# Editing a minibinder against a photolyase/cryptochrome domain protein

Target, a photolyase/cryptochrome alpha/beta domain-containing protein from Nitrosopumilaceae: MSKYKKTLFIFRRDLRLEDNTGLIYALKNSNEVIPCFILDIDILGNLKKSRLRIKFLNESLKDLNEQLIKRKTNLRIFRGRSEEIIEKIILENKIDGVFLNGDYTKFAQLKENKIKKICNQKKYRF

Starting binder, 66 residues: GDDVKDLTANMNSEEFNDFIYVGLLATVAEYSGDEEIEQIFRDAFRKFKEKYGDNEDLRFVFRYLR

The predicted pose of the binder on its target:
């Protein structure tokens, strides 16, 4: 019996399936893993000066979703400030765990701390 | 909004691919307040609505993209 019934894995900068430590851990410990990407205005707003980075992110998300479809699932897309919406995502989807990979930037660490106050969170590194 | 939903729940692959660009632009435009990005978003959203406007399964998405 897996430790979790249904969990949420949040992609951030790690828009890949290969060698994704946090995703692998979530898959090993959950009956079901919902892969998602959150359109977070605090994070994405920093892209206003870089249309090239917007196009690159767009292409990365398309490719990630295509690979997930080959695995018989799909990337779920939510919108809002992560710390404001994660509780609602958990309740509406009956999520009993949230996984994401660690991030070295100070801004990303502040977001993680806010999410941690709401639910169980696992952080993994390469 | 107050309701948090998977924005792509009713999308096929082509709809997803067209939506991701518009969704990214909407989010960047909302935070930045930049007029150039806002216009790029509006143009992309208009084209998205022209292509998918008759699809009732996407009505939810049209409400959340402003």
């Amino acid at each position: 019996m897996s430790k979790y019934k249904k969990t949420l894995f949040i992609f951030r900068r790690d828009l890949r399936l290969e060698d994704n430590t946090g995703l692998i851990y979530a898959l090993k410990n959950s009956n079901e893993v919902i892969p998602c990407f959150i359109l977070d205005i605090d994070i994405l707003g920093n892209l206003k000066k870089s249309r090239l980075r917007i196009k690159f992110l767009n292409e990365s998300l398309k490719d990630l979703n295509e690979q997930l479809i080959k695995r018989k699932t799909n990337l779920r897309i939510f919108r809002g400030r992560s710390e404001e919406i994660i509780e609602k995502i958990i309740l509406e989807n009956k999520i009993d765990g949230v996984f994401l990979n660690g991030d070295y930037t100070k801004f990303a660490q502040l977001k993680e701390n806010k999410i941690k106050k709401i639910c169980n969170q696992k952080k993994y590194r390469f | 909004g107050d309701d948090v939903k998977d924005l792509t729940a009713n999308m096929n692959s082509e709809e997803f691919n067209d939506f991701i660009y518009v969704g990214l632009l909407a989010t960047v435009a909302e935070y930045s307040g930049d007029e150039e990005i806002e216009q790029i978003f509006r143009d992309a959203f208009r084209k998205f609505k022209e292509k998918y406007g008759d699809n009732e399964d996407l009505r939810f998405v049209f409400r959340y993209l402003r």

The target site combines hydrophobic residues, including Leu44, Leu61 and Ile89, with a strand running from Arg76 to Arg79. The binder meets it mainly through its N-terminal loop and first helix. All structures and binding outcomes here are computed, not measured.

Each variant is compared with the reference, the best design so far.

## V4P

What does proline do in the binder's N-terminal loop?

Prediction: The variant is predicted to bind more tightly and becomes the reference. Pro4 keeps valine's contacts with target Phe78 and Ile89, trading Ile85 and Lys88 for Glu92. Its ring may steady the loop, although binder Leu7 loses its backbone hydrogen bond to target Ile77.

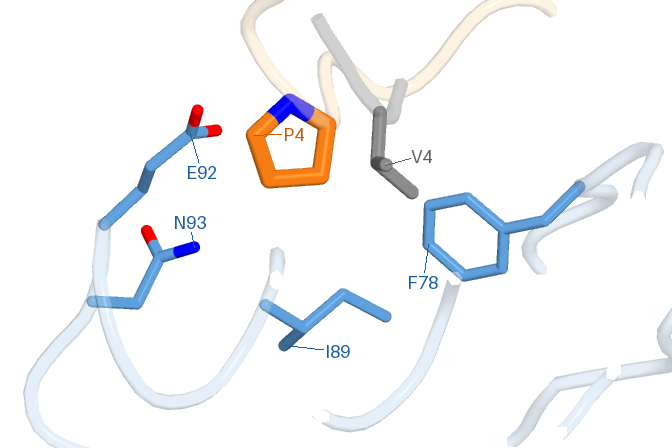
V4P beside Phe78, Ile89 and Glu92, with the old binder overlaid on the new pose (old side chain gray, new orange, target blue). Each close-up shows one of several predicted models, with close polar atoms joined by dashes; only those that persist from model to model count as bonds in the text.

## P4A and F19Y

What follows from alanine in the loop and tyrosine in helix 1?

Prediction: Weaker binding is expected. Ala4 touches target Lys88 and Ile89 but loses Phe78 and Glu92. Tyr19 finds no lasting partner, where phenylalanine grazed target Ile77. Either edit could be responsible.

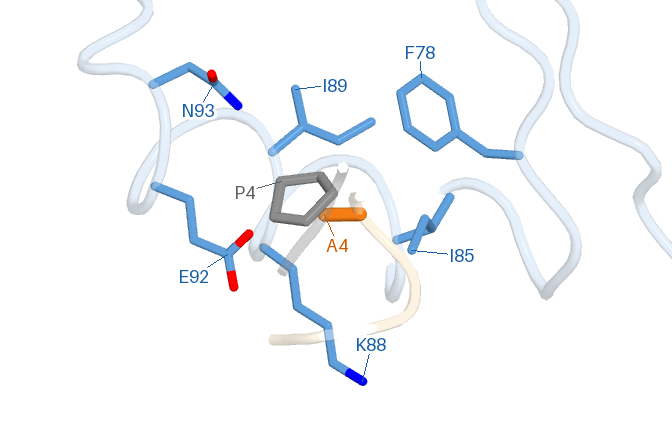
P4A near target Phe78, Lys88, Ile89 and Glu92.

## I20F and A26Y

How does helix 1 fare with two added aromatics?

Prediction: Predicted binding is far weaker, with no reliable placement. In the reference, binder Ile20 rests against target Leu61 and Ile77, and Ala26 hydrogen-bonds through its backbone to Arg79. The rings may crowd these spots.

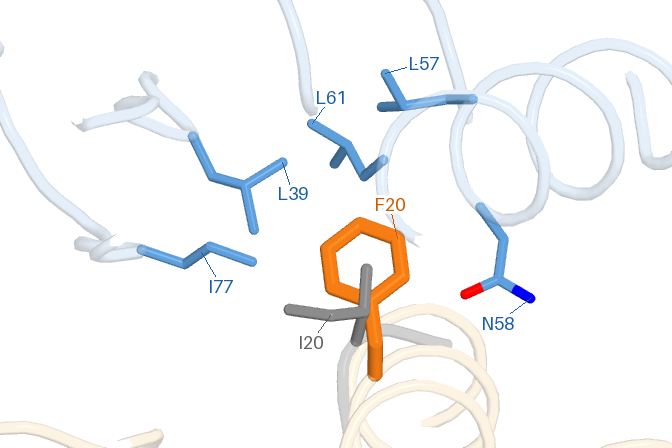
I20F among target Asn58, Leu61 and Ile77.

## I20S and A26S

What about serines at those positions?

Prediction: This pair is predicted to bind more weakly. Ser20 hydrogen-bonds to target Asn58 and Ser26 to Arg79, but isoleucine's contacts with Leu61 and Ile77 disappear. Polar bonds may not repay that lost hydrophobic burial.

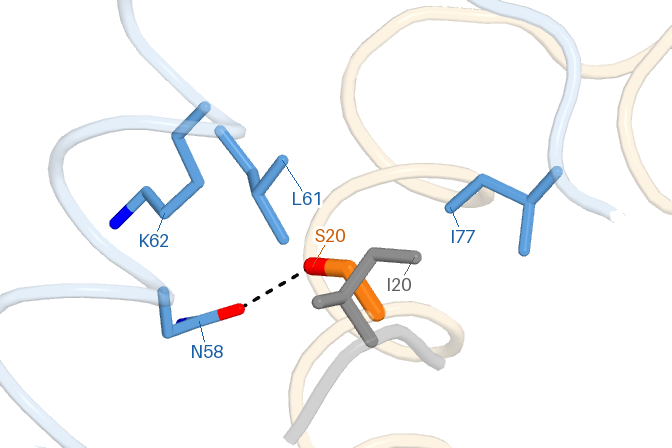
I20S near target Asn58, Leu61 and Ile77.

## S32T

Does an extra methyl group in helix 1 matter?

Prediction: Modelled binding weakens sharply, and the binder's position becomes uncertain. Ser32 lies against target Lys48 in the reference, a contact that does not explain so large an effect.

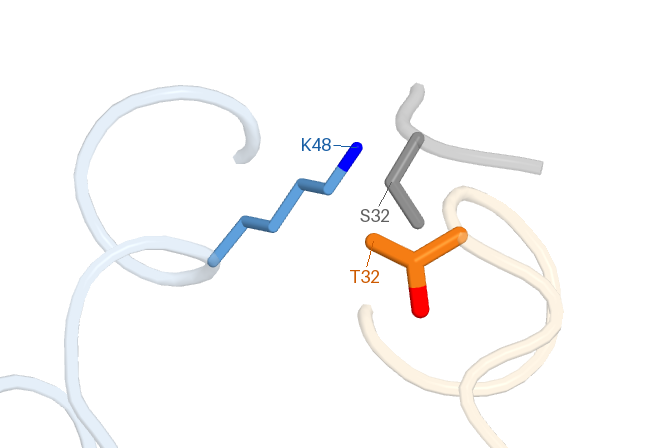
S32T beside target Lys48.

## E30R and R66Q

What happens with a charge reversed in helix 1 and another removed at the C-terminus?

Prediction: The variant is expected to bind far more weakly and has no dependable pose. Binder Glu30 touched target Ile41 and formed a salt bridge with Arg79, which arginine would probably repel. Binder Arg66 only brushed Arg79, though its edit may contribute.

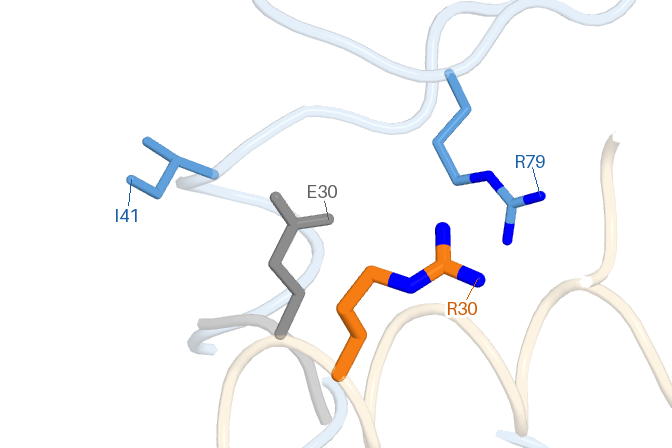
E30R beside target Ile41 and Arg79.

## D2T and Y64F

What do threonine near the N-terminus and phenylalanine in helix 3 change?

Prediction: Predicted binding is about the same, so the reference stays. Neither Asp2 nor Thr2 holds a target contact. Phe64 keeps tyrosine's contacts with target Phe78 and Arg79 and adds Leu39 and Ile77, suggesting the hydroxyl is dispensable.

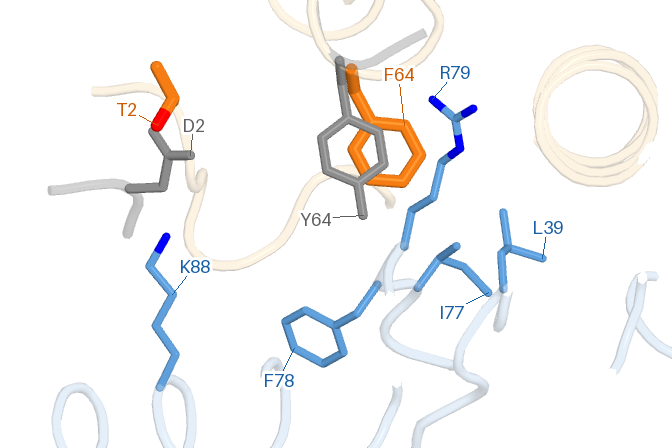
Y64F and D2T, with target Leu39, Ile77, Phe78, Arg79 and Lys88.

## F16W and R66L

How do tryptophan in helix 1 and a C-terminal leucine fare?

Prediction: The computed binding is weaker, and the pose is unclear. Binder Phe16 nestled among target Leu61, Lys62, Asn65 and Ile77, where tryptophan may be too bulky. Replacing Arg66, at the edge of target Arg79, could also matter.

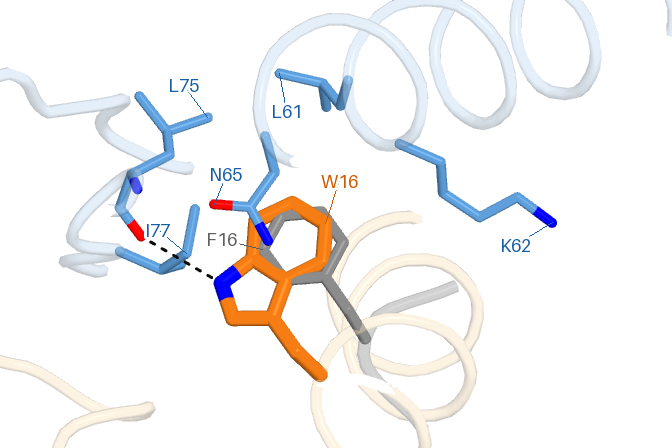
F16W among target Leu61, Lys62, Asn65 and Ile77.

## L7F

What does an aromatic ring do at loop position 7?

Prediction: L7F is predicted to bind more weakly. Leu7 skims target Ile77, whereas Phe7 makes no persistent contact. The rigid ring may sit poorly beside the strand.

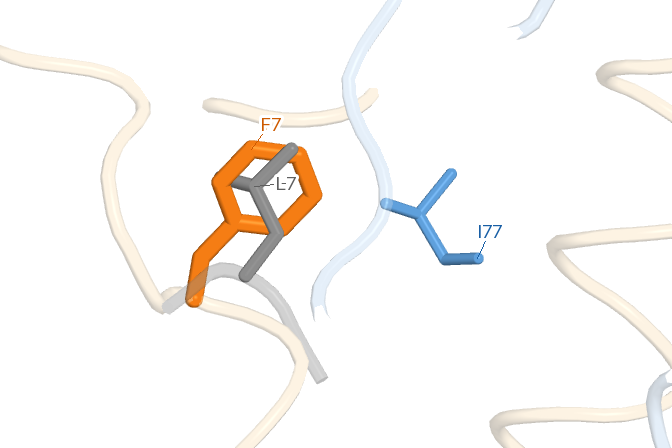
L7F beside target Ile77.

## Y64W

What about tryptophan in helix 3?

Prediction: Much weaker binding is predicted, without a trustworthy pose. Tyr64 lay against target Phe78 and Arg79 and hydrogen-bonded to the Arg79 backbone. Since phenylalanine is tolerated, the larger ring system is the likelier problem.

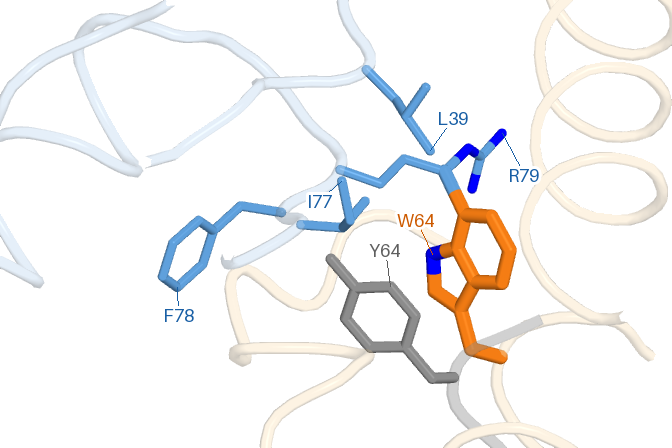
Y64W near target Ile77, Phe78 and Arg79.

## T27I and Y31V

How do two branched, nonpolar residues behave in helix 1?

Prediction: Expected binding falls steeply, and no clear pose emerges. Binder Thr27 touched target Ile41 and Leu44 and hydrogen-bonded to Arg79, while Tyr31 covered Ile41, Asp42 and Gly45. Isoleucine lacks the hydroxyl and valine the reach, so both are suspects.

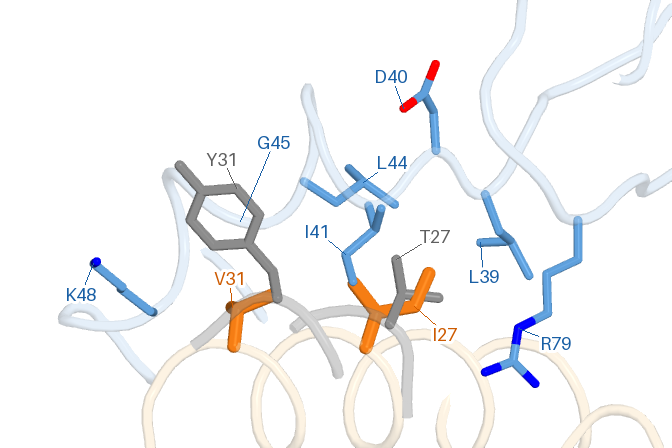
T27I and Y31V near target Ile41, Leu44, Gly45 and Arg79.

## K5I and Y21E

What comes of isoleucine in the loop and glutamate in helix 1?

Prediction: The variant is predicted to bind far more tightly and becomes the reference. Lys5 hardly reached target Phe78, but Ile5 settles against Phe78, Lys88, Ile89 and Glu92. Binder Leu7 regains its backbone bond to Ile77. Glu21 only grazes target Asn58, losing Tyr21's backbone bond there. Hydrophobic burial at position 5 plausibly drives the gain, but neither edit is tested alone.

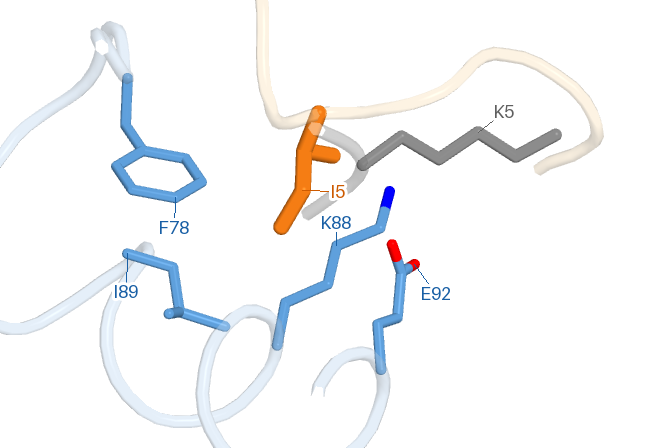
K5I among target Phe78, Lys88, Ile89 and Glu92, with the old binder overlaid on the new pose.

## I5V and M11L

What do valine and leucine do at these loop positions?

Prediction: Binding is modelled as much weaker. The shorter Val5 still touches target Phe78, Lys88 and Ile89, and meets Glu92 through a backbone hydrogen bond instead. Leu11, like methionine, just brushes target Asn74. These small shifts leave the size of the loss unexplained.

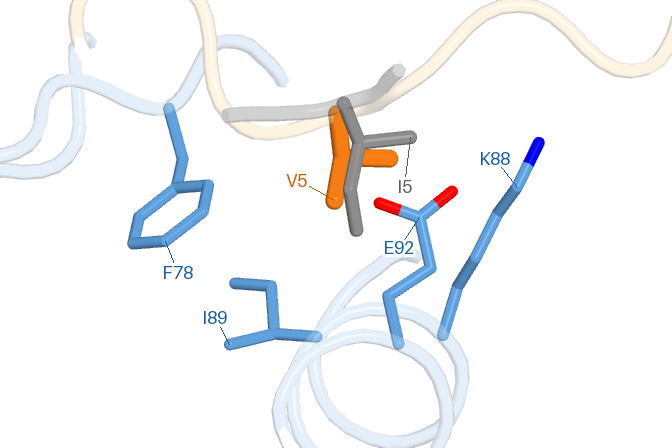
I5V among target Phe78, Lys88, Ile89 and Glu92.

## I5W and L7V

What if loop position 5 grows while position 7 shrinks?

Prediction: The pair is expected to bind far more weakly. Of isoleucine's target partners, Trp5 keeps only Phe78. Val7 loses the backbone bond to Ile77 and scarcely touches it. Either edit may pull the loop out of place.

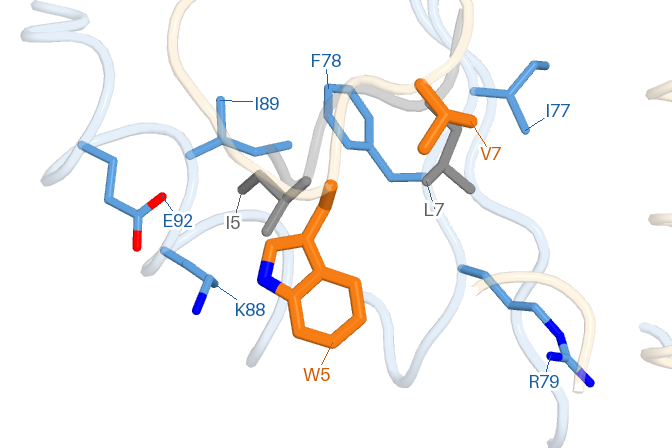
I5W and L7V near target Ile77, Phe78, Lys88 and Ile89.

## L24I and S32T

How do isoleucine and threonine fare together in helix 1?

Prediction: Tighter binding is predicted, making this the reference. Ile24 keeps leucine's contacts with target Leu57 and Asn58 but drops Leu39 and Leu61. Thr32 meets Lys48 as serine did. The contacts do not explain the gain. S32T alone fared badly in an earlier reference, so its effect may depend on the surrounding sequence.

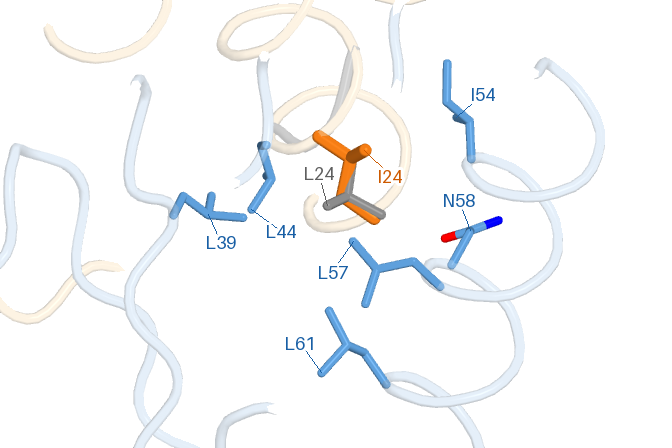
L24I among target Leu39, Leu57, Asn58 and Leu61.

## D6N and T27A

What follows from a neutral residue at loop position 6 and alanine in helix 1?

Prediction: Computed binding is far weaker. Asn6 still touches target Arg76 and Phe78 but loses aspartate's salt bridge to Arg76. Ala27 keeps Leu44, giving up Ile41 and the hydrogen bond to Arg79. Binder Thr8 and Ala9 also lose hydrogen bonds to the target's Asn74–Leu75 loop.

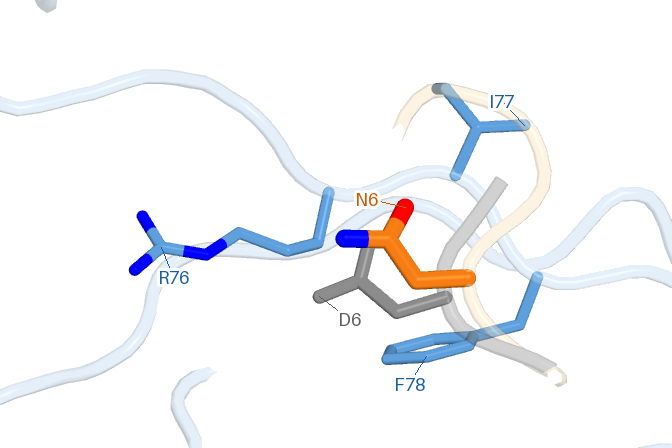
D6N, made with T27A, beside target Arg76, Ile77 and Phe78.

## D6N

What does this edit do alone?

Prediction: It is predicted to bind more weakly. The salt bridge to target Arg76 again disappears, along with binder Thr8's bonds to Asn74 and Leu75, suggesting the charge anchors the loop. The milder loss implies that T27A added to the previous one.

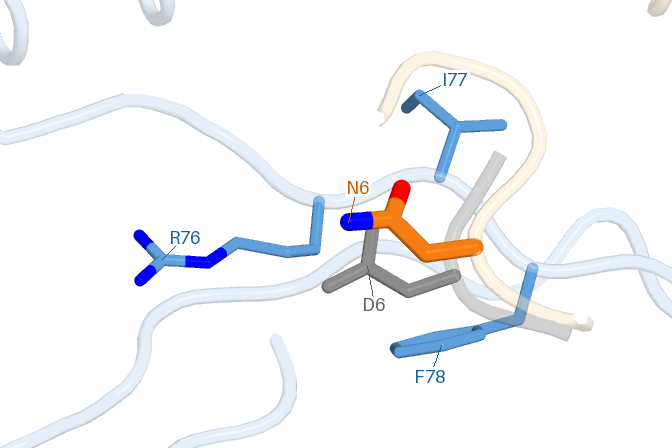
D6N beside target Arg76, Ile77 and Phe78.

## What this target wants

The best design carries V4P, K5I, Y21E, L24I and S32T. It has a confidently modelled interface and is predicted to bind far more tightly than the start.

Its sequence: GDDPIDLTANMNSEEFNDFIEVGILATVAEYTGDEEIEQIFRDAFRKFKEKYGDNEDLRFVFRYLR

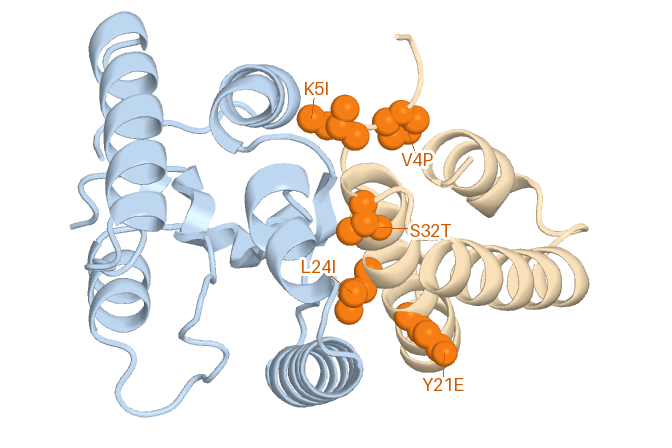
The final complex, with the target pale blue, the binder pale orange and changed side chains as orange spheres.

In the binder's loop, the predictions favor isoleucine at position 5 against target Phe78 and Ile89, aspartate at 6 for Arg76, and leucine at 7, its backbone paired with Ile77. Proline at 4 helps when introduced, though it is not among the final contacts.

In helix 1, they favor Phe16 and Ile20 over target Leu61 and Ile77, Ile24 by Leu57 when paired with Thr32, and Tyr31 over Ile41. Polar Thr27 and acidic Glu30 suit target Arg79. In helix 3, position 64 accepts tyrosine or phenylalanine.

The predictions discourage larger aromatics at close-fitting positions, trimming hydrophobic contacts, and removing the partners of Arg76 and Arg79. Many of these preferences rest on paired edits, so single-position conclusions remain tentative.